The target is a phosphoesterase from an Acidobacteriota bacterium, or possibly one domain of that protein.

Target sequence: MRVGLVSDLHGHFDPLLPKVLRGVEGIVLAGDTIDESLLGRLREIAPLYAVRGNNDHSPGLLALPEFLELDVAGVRILVAHDRKDRRLPAAIARSRTNLLVVGHSHQPLLAKEGKLLIVNPGSAGPRRFRLPRTAGTMTLVRGRSPRVSLWDLDRDARYPLALSRREVAIGP

The binder is a helical miniprotein of 83 residues, starting from this sequence: SEAKRVAKKYLKKVKKKMEKLGKKYKGNQEKLNKELLKLYKEFRKYIKEYAKKHGMSELESLAEPIDDAFIDQAFDIMDKYSQ

Predicted structure:
Amino acid sequence: MRVGLVSDLHGHFDPLLPKVLRGVEGIVLAGDTIDESLLGRLREIAPLYAVRGNNDHSPGLLALPEFLELDVAGVRILVAHDRKDRRLPAAIARSRTNLLVVGHSHQPLLAKEGKLLIVNPGSAGPRRFRLPRTAGTMTLVRGRSPRVSLWDLDRDARYPLALSRREVAIGP
Amino acid sequence: SEAKRVAKKYLKKVKKKMEKLGKKYKGNQEKLNKELLKLYKEFRKYIKEYAKKHGMSELESLAEPIDDAFIDQAFDIMDKYSQ
């Protein structure tokens, strides 16, 4: 199953998103959408699984959950906006999460902590500092590790994403 | 520690500058980002020079938490003045 990964739109719907998300069977949105009309635009592409970020204040965005649990091809997914949320370690333990999808930092990330795979697709919104602008997809196949691919929205090219060698903390 | 106190005090001064930049470039996120990046370079230079002048090596060892705090403040400013 091929699933879109997008986060931190901050009111911007990048013109490359339909290309990057072409053929996905669902989209995960990790928060900070800001403009709730963008939910509808993403839903025109595929079924949307979205969480609320810290900057999501309109009624349609406030109706989104802060944490979202999915099971896709036997992969137990937890979606949350902020990797440093104090509630996150307990939520991961309770749901026995295999894959954590987060946003907030705008930093593309693929990391592993024990059996937990952690993914941040980066921001598809306006550039902040020198951080890249990215969106992507993951391939979920029963009995196989998730495969993640990101696209650089400024270069219109594959974003080189490698498993992080640095320790990645979950929670505060 | 005195290093943490120095960092916190300077970050507070920087926040005031960020507010002025946010007001000045309200609704112009590209320009505001460029100005915040310039301020970041000045901030890092100041912290490095202060640590060297006062023999405060602990201040340099706080580089990562200090960067995180600066970036969080800058993101808040960009959000506040996005329109």

The site lies in the target's loops, around N54, N55, H57, K84, H104 to Q107 and R128 to L131. All structures here are computed, and each change in binding is a model's estimate rather than a measurement. Every mutant is compared with the template, the best design up to that point.

## L37D and I71P

What happens when the binder takes L37D in helix 2 and I71P in helix 3? The pair is predicted to diminish binding. Both original side chains rest against the target's F129, and the mutant has no reliable placement. Aspartate offers little surface to an aromatic ring and proline disrupts helices, so either could be responsible.

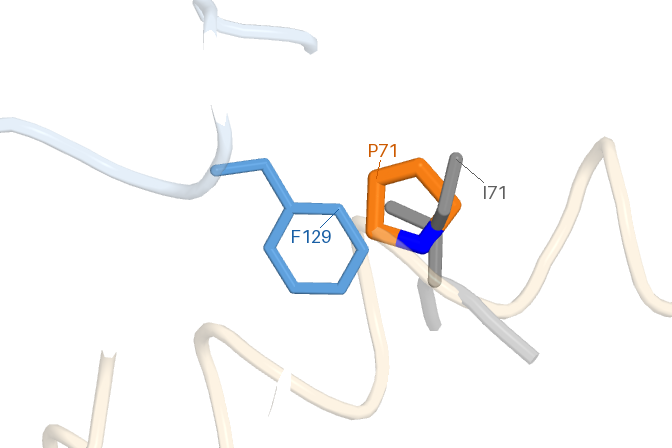
I71P on the template's pose near target F129, with the old side chain gray, the new one orange and target residues blue. In every panel, a dashed line is a polar contact in that particular model; a bond that most other predictions lack is treated as absent in the text.

## D68K and D72E

How do D68K and D72E, a turn apart in helix 3, fare? Together they are predicted to be advantageous, and both enter the template. Neither aspartate has a lasting contact, nor does E72, while K68 lands near the target's similarly charged K84. That hardly explains a gain. Elsewhere, binder Q29 meets target P126 and binder D79 adds a hydrogen bond to H10, though binder F75 leaves H106.

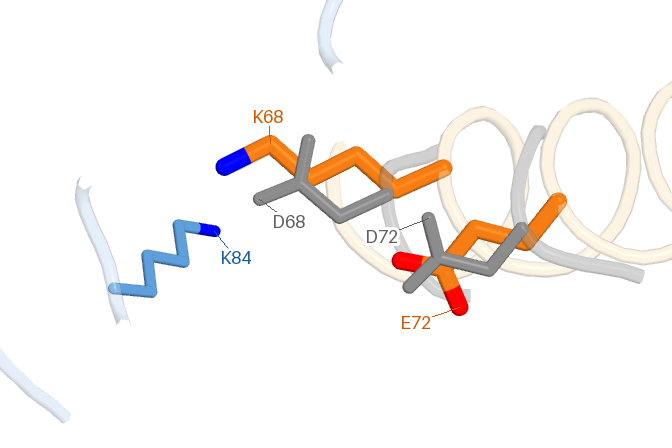
D68K and D72E, with target K84.

## N33Q

Can helix 2 accommodate the extra methylene of N33Q? The substitution is predicted to be severely damaging. N33 lies against the target's R128 and hydrogen-bonds to the backbone of F129, whereas the mutant cannot be placed with confidence. In this template, the longer amide probably misses that bond with nothing to compensate.

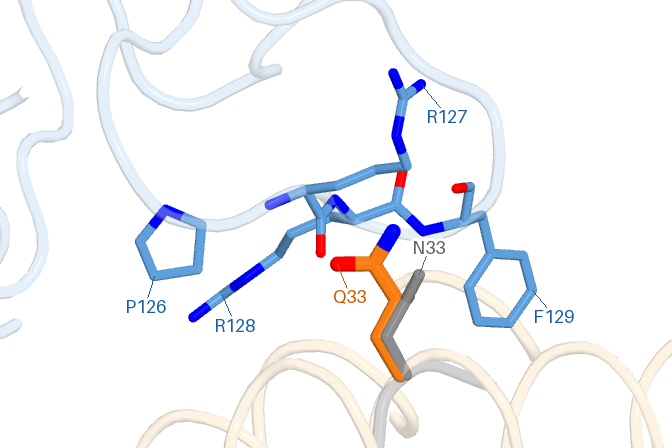
N33Q on the template's pose, with target P126 through F129.

## D79S

What does D79S do near the end of helix 3? It is predicted to diminish binding sharply. D79 hydrogen-bonds to the target's H10 and N55 and forms a salt bridge with R128. Serine is shorter and uncharged, and no convincing complex emerges, suggesting that this template depends on the carboxylate.

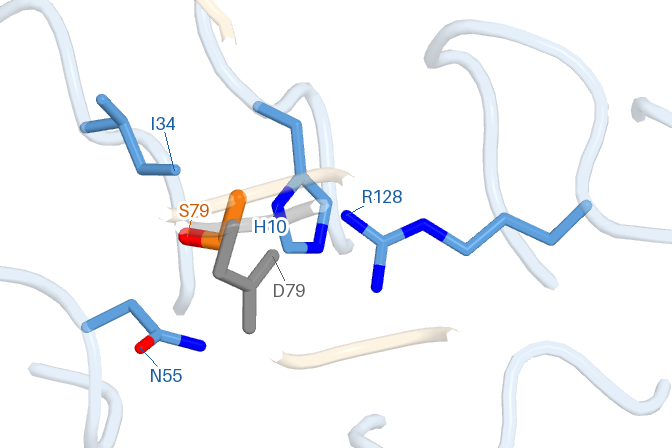
D79S on the template's pose, with target H10, I34, N55 and R128.

## L37E and D79S

And if L37E accompanies D79S? This mutant is also predicted to be heavily damaging. It gives up the leucine lying against target F129 and R130 along with the D79 network, and its position is uncertain. Since D79S alone is so costly here, we learn little about E37.

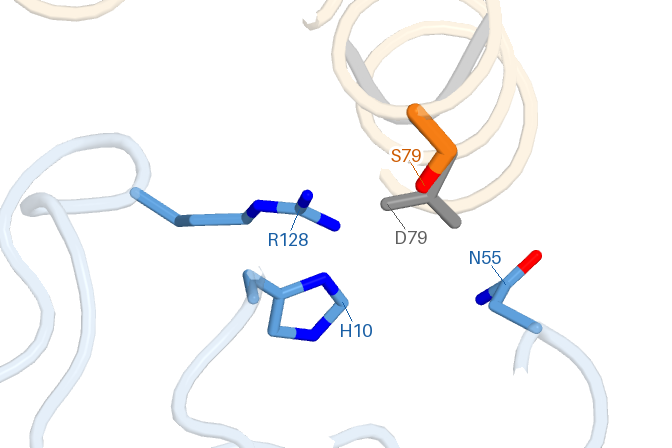
D79S on the template's pose, with target H10, N55 and R128.

## A74I, M78Y and D79K

How does helix 3 respond to A74I, M78Y and D79K? The trio is predicted to diminish binding greatly. A74 touches the target's F129, while M78 and D79 engage R128; the mutant finds no dependable arrangement. Lysine may repel R128 and the bulkier residues may crowd the loop, but these effects cannot be separated.

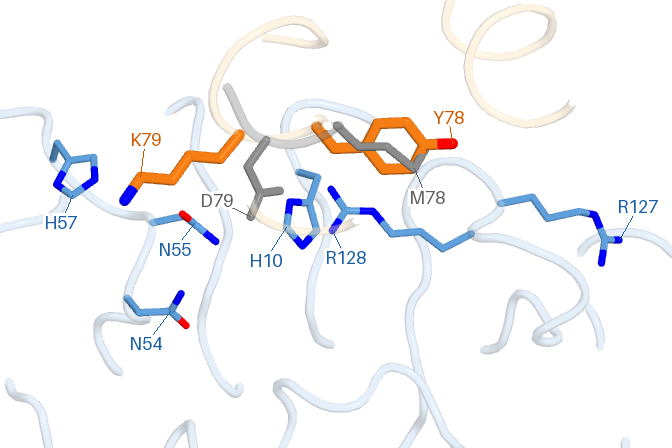
D79K and M78Y on the template's pose, with target residues including N55 and R128.

## K41E

What follows from reversing a charge in helix 2 with K41E? This is predicted to boost binding, and the template keeps it. K41 sits close to the target's positive R130, where E41 forms a salt bridge. Turning repulsion into attraction is the likely reason.

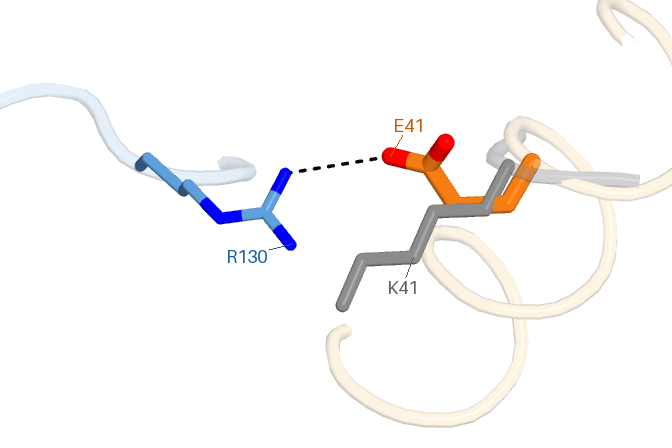
K41E, with target R130.

## N33Q and M78E

What about N33Q together with M78E? The combination is predicted to be advantageous and becomes the template. Q33 stays against target R128 without the backbone bond to F129, and E78 replaces methionine's nonpolar contact with a salt bridge to R128. The binder shifts, bringing its Y40 and R44 against R130, while its F70 leaves F129 and its D79 loses the hydrogen bond to N55. The new bridge plausibly makes Q33 affordable, although the template has also gained E41 since N33Q was tried alone.

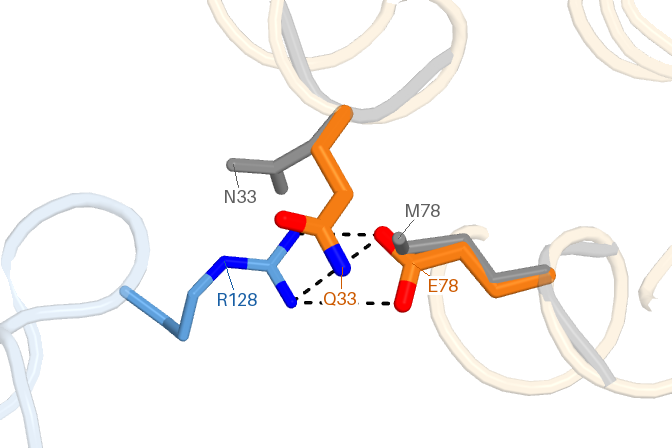
N33Q and M78E, with the old binder laid onto the new pose beside target R128.

## E78K

Does the sign of the charge matter, as in E78K? The reversal is predicted to be very damaging. E78 pairs with the target's R128, and with lysine no trustworthy placement remains. Two positive groups would face each other, which supports the value of an acid here.

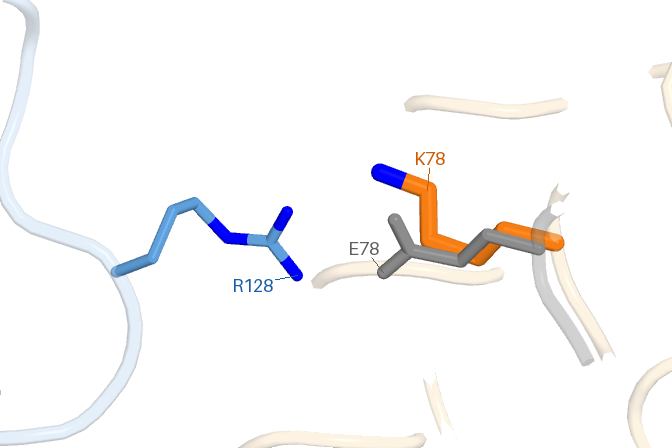
E78K on the template's pose, with target R128.

## L37E, E58A and D79S

What do L37E, E58A and D79S do to the present template? They are predicted to boost binding, and all are carried forward. E37 retains leucine's contact with target F129, hydrogen-bonds to its backbone and forms a salt bridge with R128. D79, which by now bonds to N54 and H104 but lies near the target's negative D82, becomes a neutral serine resting against N54. Position 58 has no stable contact either way.

L37E with D79S was heavily damaging in the earlier prediction. Perhaps the shifted pose, with E78 holding R128, makes D79 dispensable, though E58A is also new.

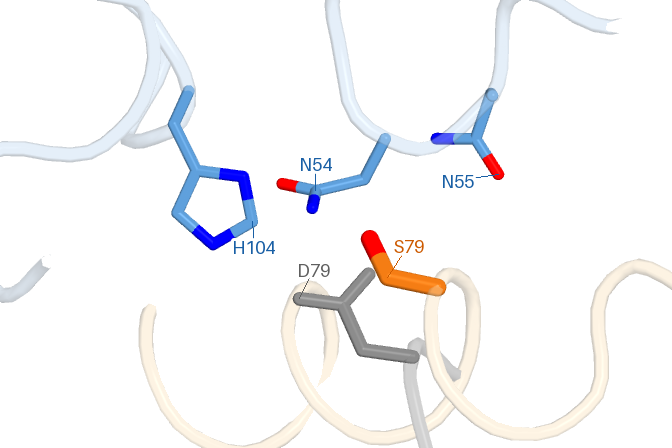
D79S, with target N54, N55 and H104.

## K4E and K12R

Do K4E and K12R in helix 1 make a difference? They are predicted to be tolerated, with essentially no change, so the template stands. Neither lysine engages the target steadily. E4 only grazes target V168 and I170, outside the main site, and R12 stays unengaged.

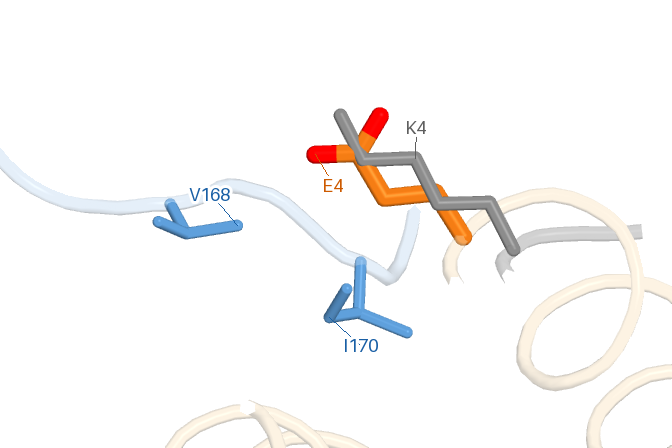
K4E, with target V168 and I170.

## K8R and I71S

What comes of pairing K8R with I71S? A damaging effect is predicted. Position 8 has no lasting contact as either residue. S71 still touches the target's F129 and L131, as I71 does, but a small polar side chain probably covers these hydrophobic neighbors less well.

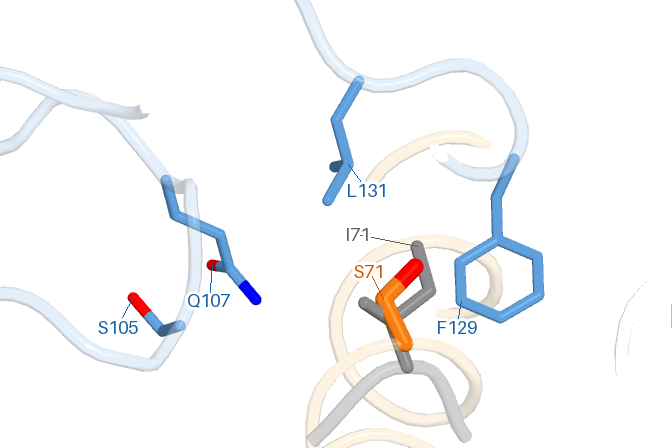
I71S, with target S105, Q107, F129 and L131.

## P65Q and D76Y

How does helix 3 take P65Q and D76Y? The two are predicted to be advantageous and join the template. D76 has a salt bridge with target K84 and a hydrogen bond to H104, but it also lies near D82. Neither Y76 nor either residue at 65 makes a steady contact. Meanwhile, binder F70 returns to F129 and binder S79 hydrogen-bonds to N54. Relief of repulsion, a more regular helix without proline, or both may underlie the gain.

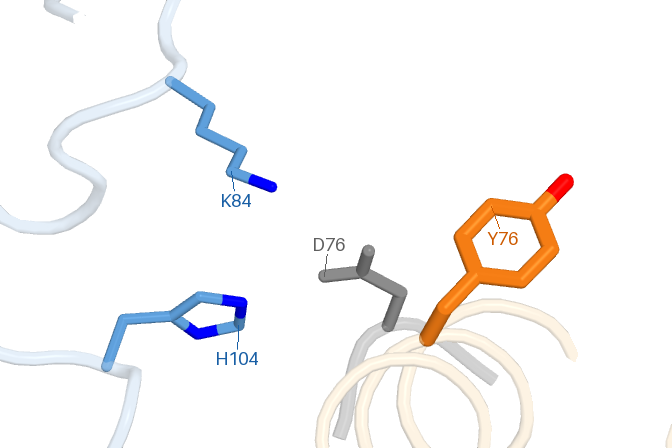
D76Y, with target K84 and H104.

## K8R, R44M and Y76D

What if K8R and R44M are combined with the reversion Y76D? This is predicted to diminish binding. R8 brushes target I170 and G171. M44 escapes arginine's like-charge encounter with R130 but loses the contact too. D76 regains K84 and H104 along with its closeness to D82, and binder S79 loses its hydrogen bond to N54. No single substitution can be blamed.

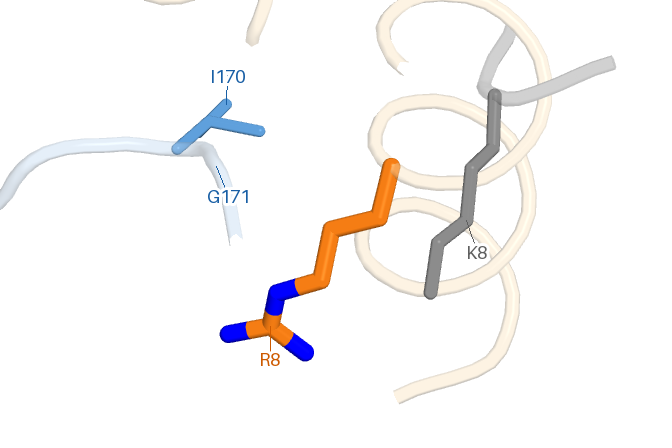
K8R, with target I170 and G171.

## I71S and Y76D

Where does I71S with Y76D lead? The mutant is predicted to be strongly damaging. Serine again offers less surface to target F129 and L131, and aspartate again approaches D82. Each has already appeared in a mutant predicted to bind less well, so their costs may add up, despite new polar contacts with target N55, R83 and Q107.

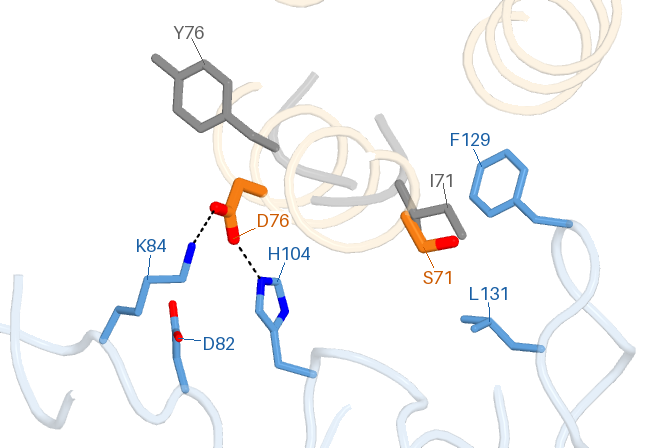
I71S and Y76D, with target D82, K84, H104, F129 and L131.

## K8R

What does K8R do alone? It is predicted to be tolerated, leaving binding about level and the template unchanged. Neither side chain holds a contact with the target. This suggests that the earlier losses involving K8R came from its companion substitutions.

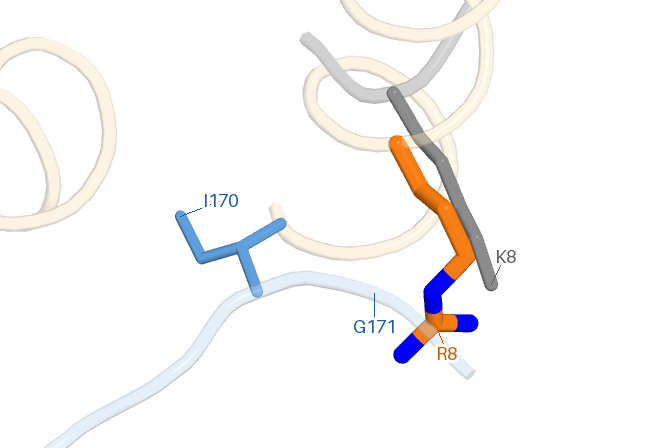
K8R, with target I170 and G171.

## E37K, K68R and S79E

How do E37K, K68R and S79E behave together? They are predicted to diminish binding. K37 loses the salt bridge to target R128 and the backbone bond to F129, which it now only skims. R68 has a fainter contact with Q107 than K68 does, and E79 touches N54 without serine's hydrogen bond. The charge reversal is a likely contributor, but all three contacts weaken.

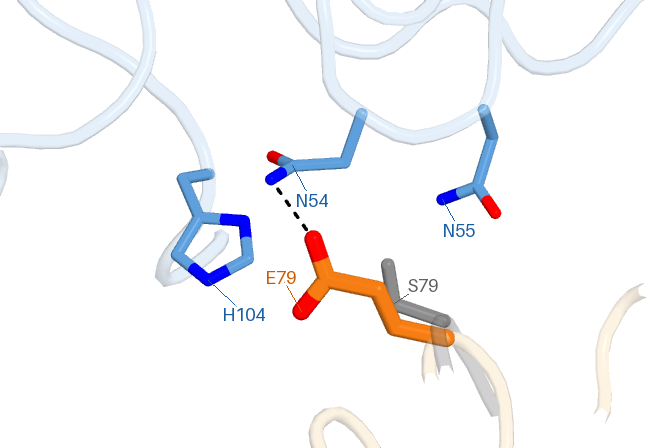
S79E, with target N54, N55 and H104.

## Y40G and Q83Y

What is the effect of Y40G in helix 2 with Q83Y at the binder's tail? The prediction is that they are damaging. Y40 lies against the target's F129 and R130, contacts that glycine cannot keep, while Y83 touches H57 just as glutamine does. Losing the ring at 40, and perhaps some helix stability, is the more plausible cause.

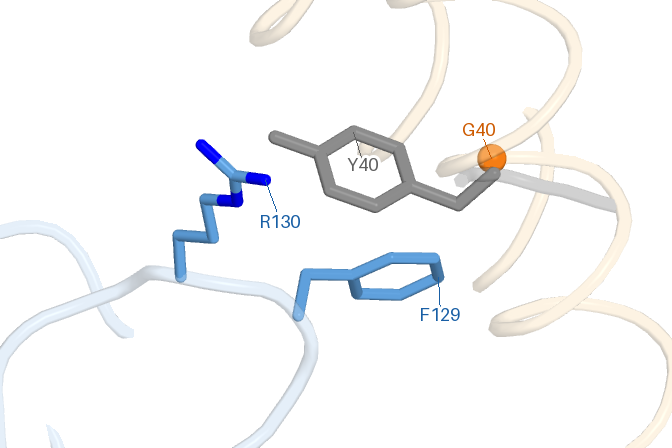
Y40G, with target F129 and R130.

## What the target favors

The best design is the template formed with P65Q and D76Y. It has a confidently modelled interface and is predicted to bind far better than the starting design.

Final sequence: SEAKRVAKKYLKKVKKKMEKLGKKYKGNQEKLQKELEKLYEEFRKYIKEYAKKHGMSALESLAEQIDKAFIEQAFYIESKYSQ

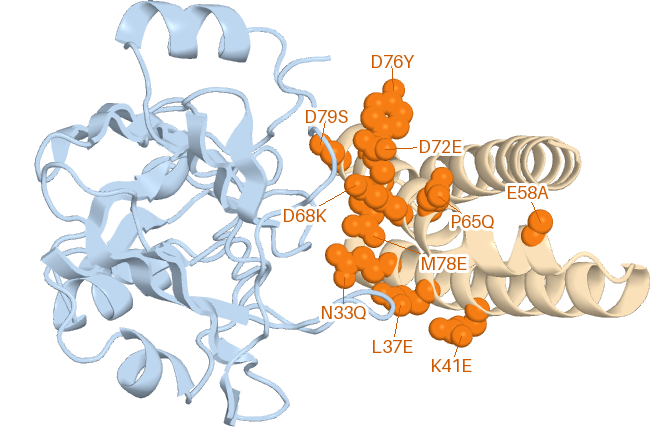
The final complex, with the target pale blue, the binder pale orange and side chains that differ from the start as orange spheres.

The predictions favor a hydrophobic cradle around the target's F129, built from binder Y40, F70, I71, A74 and F75, with I71 and F75 also reaching L131. Around it they favor acids facing the target's arginines: E37 and E78 for R128, and E41 for R130. The single substitutions at 41 and 78 give the clearest evidence. At the margins, binder Q33 meets R128, K68 meets Q107, E72 pairs with K84, S79 hydrogen-bonds to N54 and Q83 touches H57.

The predictions disfavor lysine at 37, 41 or 78, shrinking the side chains at 40 or 71, and aspartate at 76 near the target's D82, though several of these lessons rest on combined substitutions. The changes tried in helix 1 appear to matter little. Positions 33 and 79 depend on context: Q33 and S79 are favored only in designs where E78 holds R128.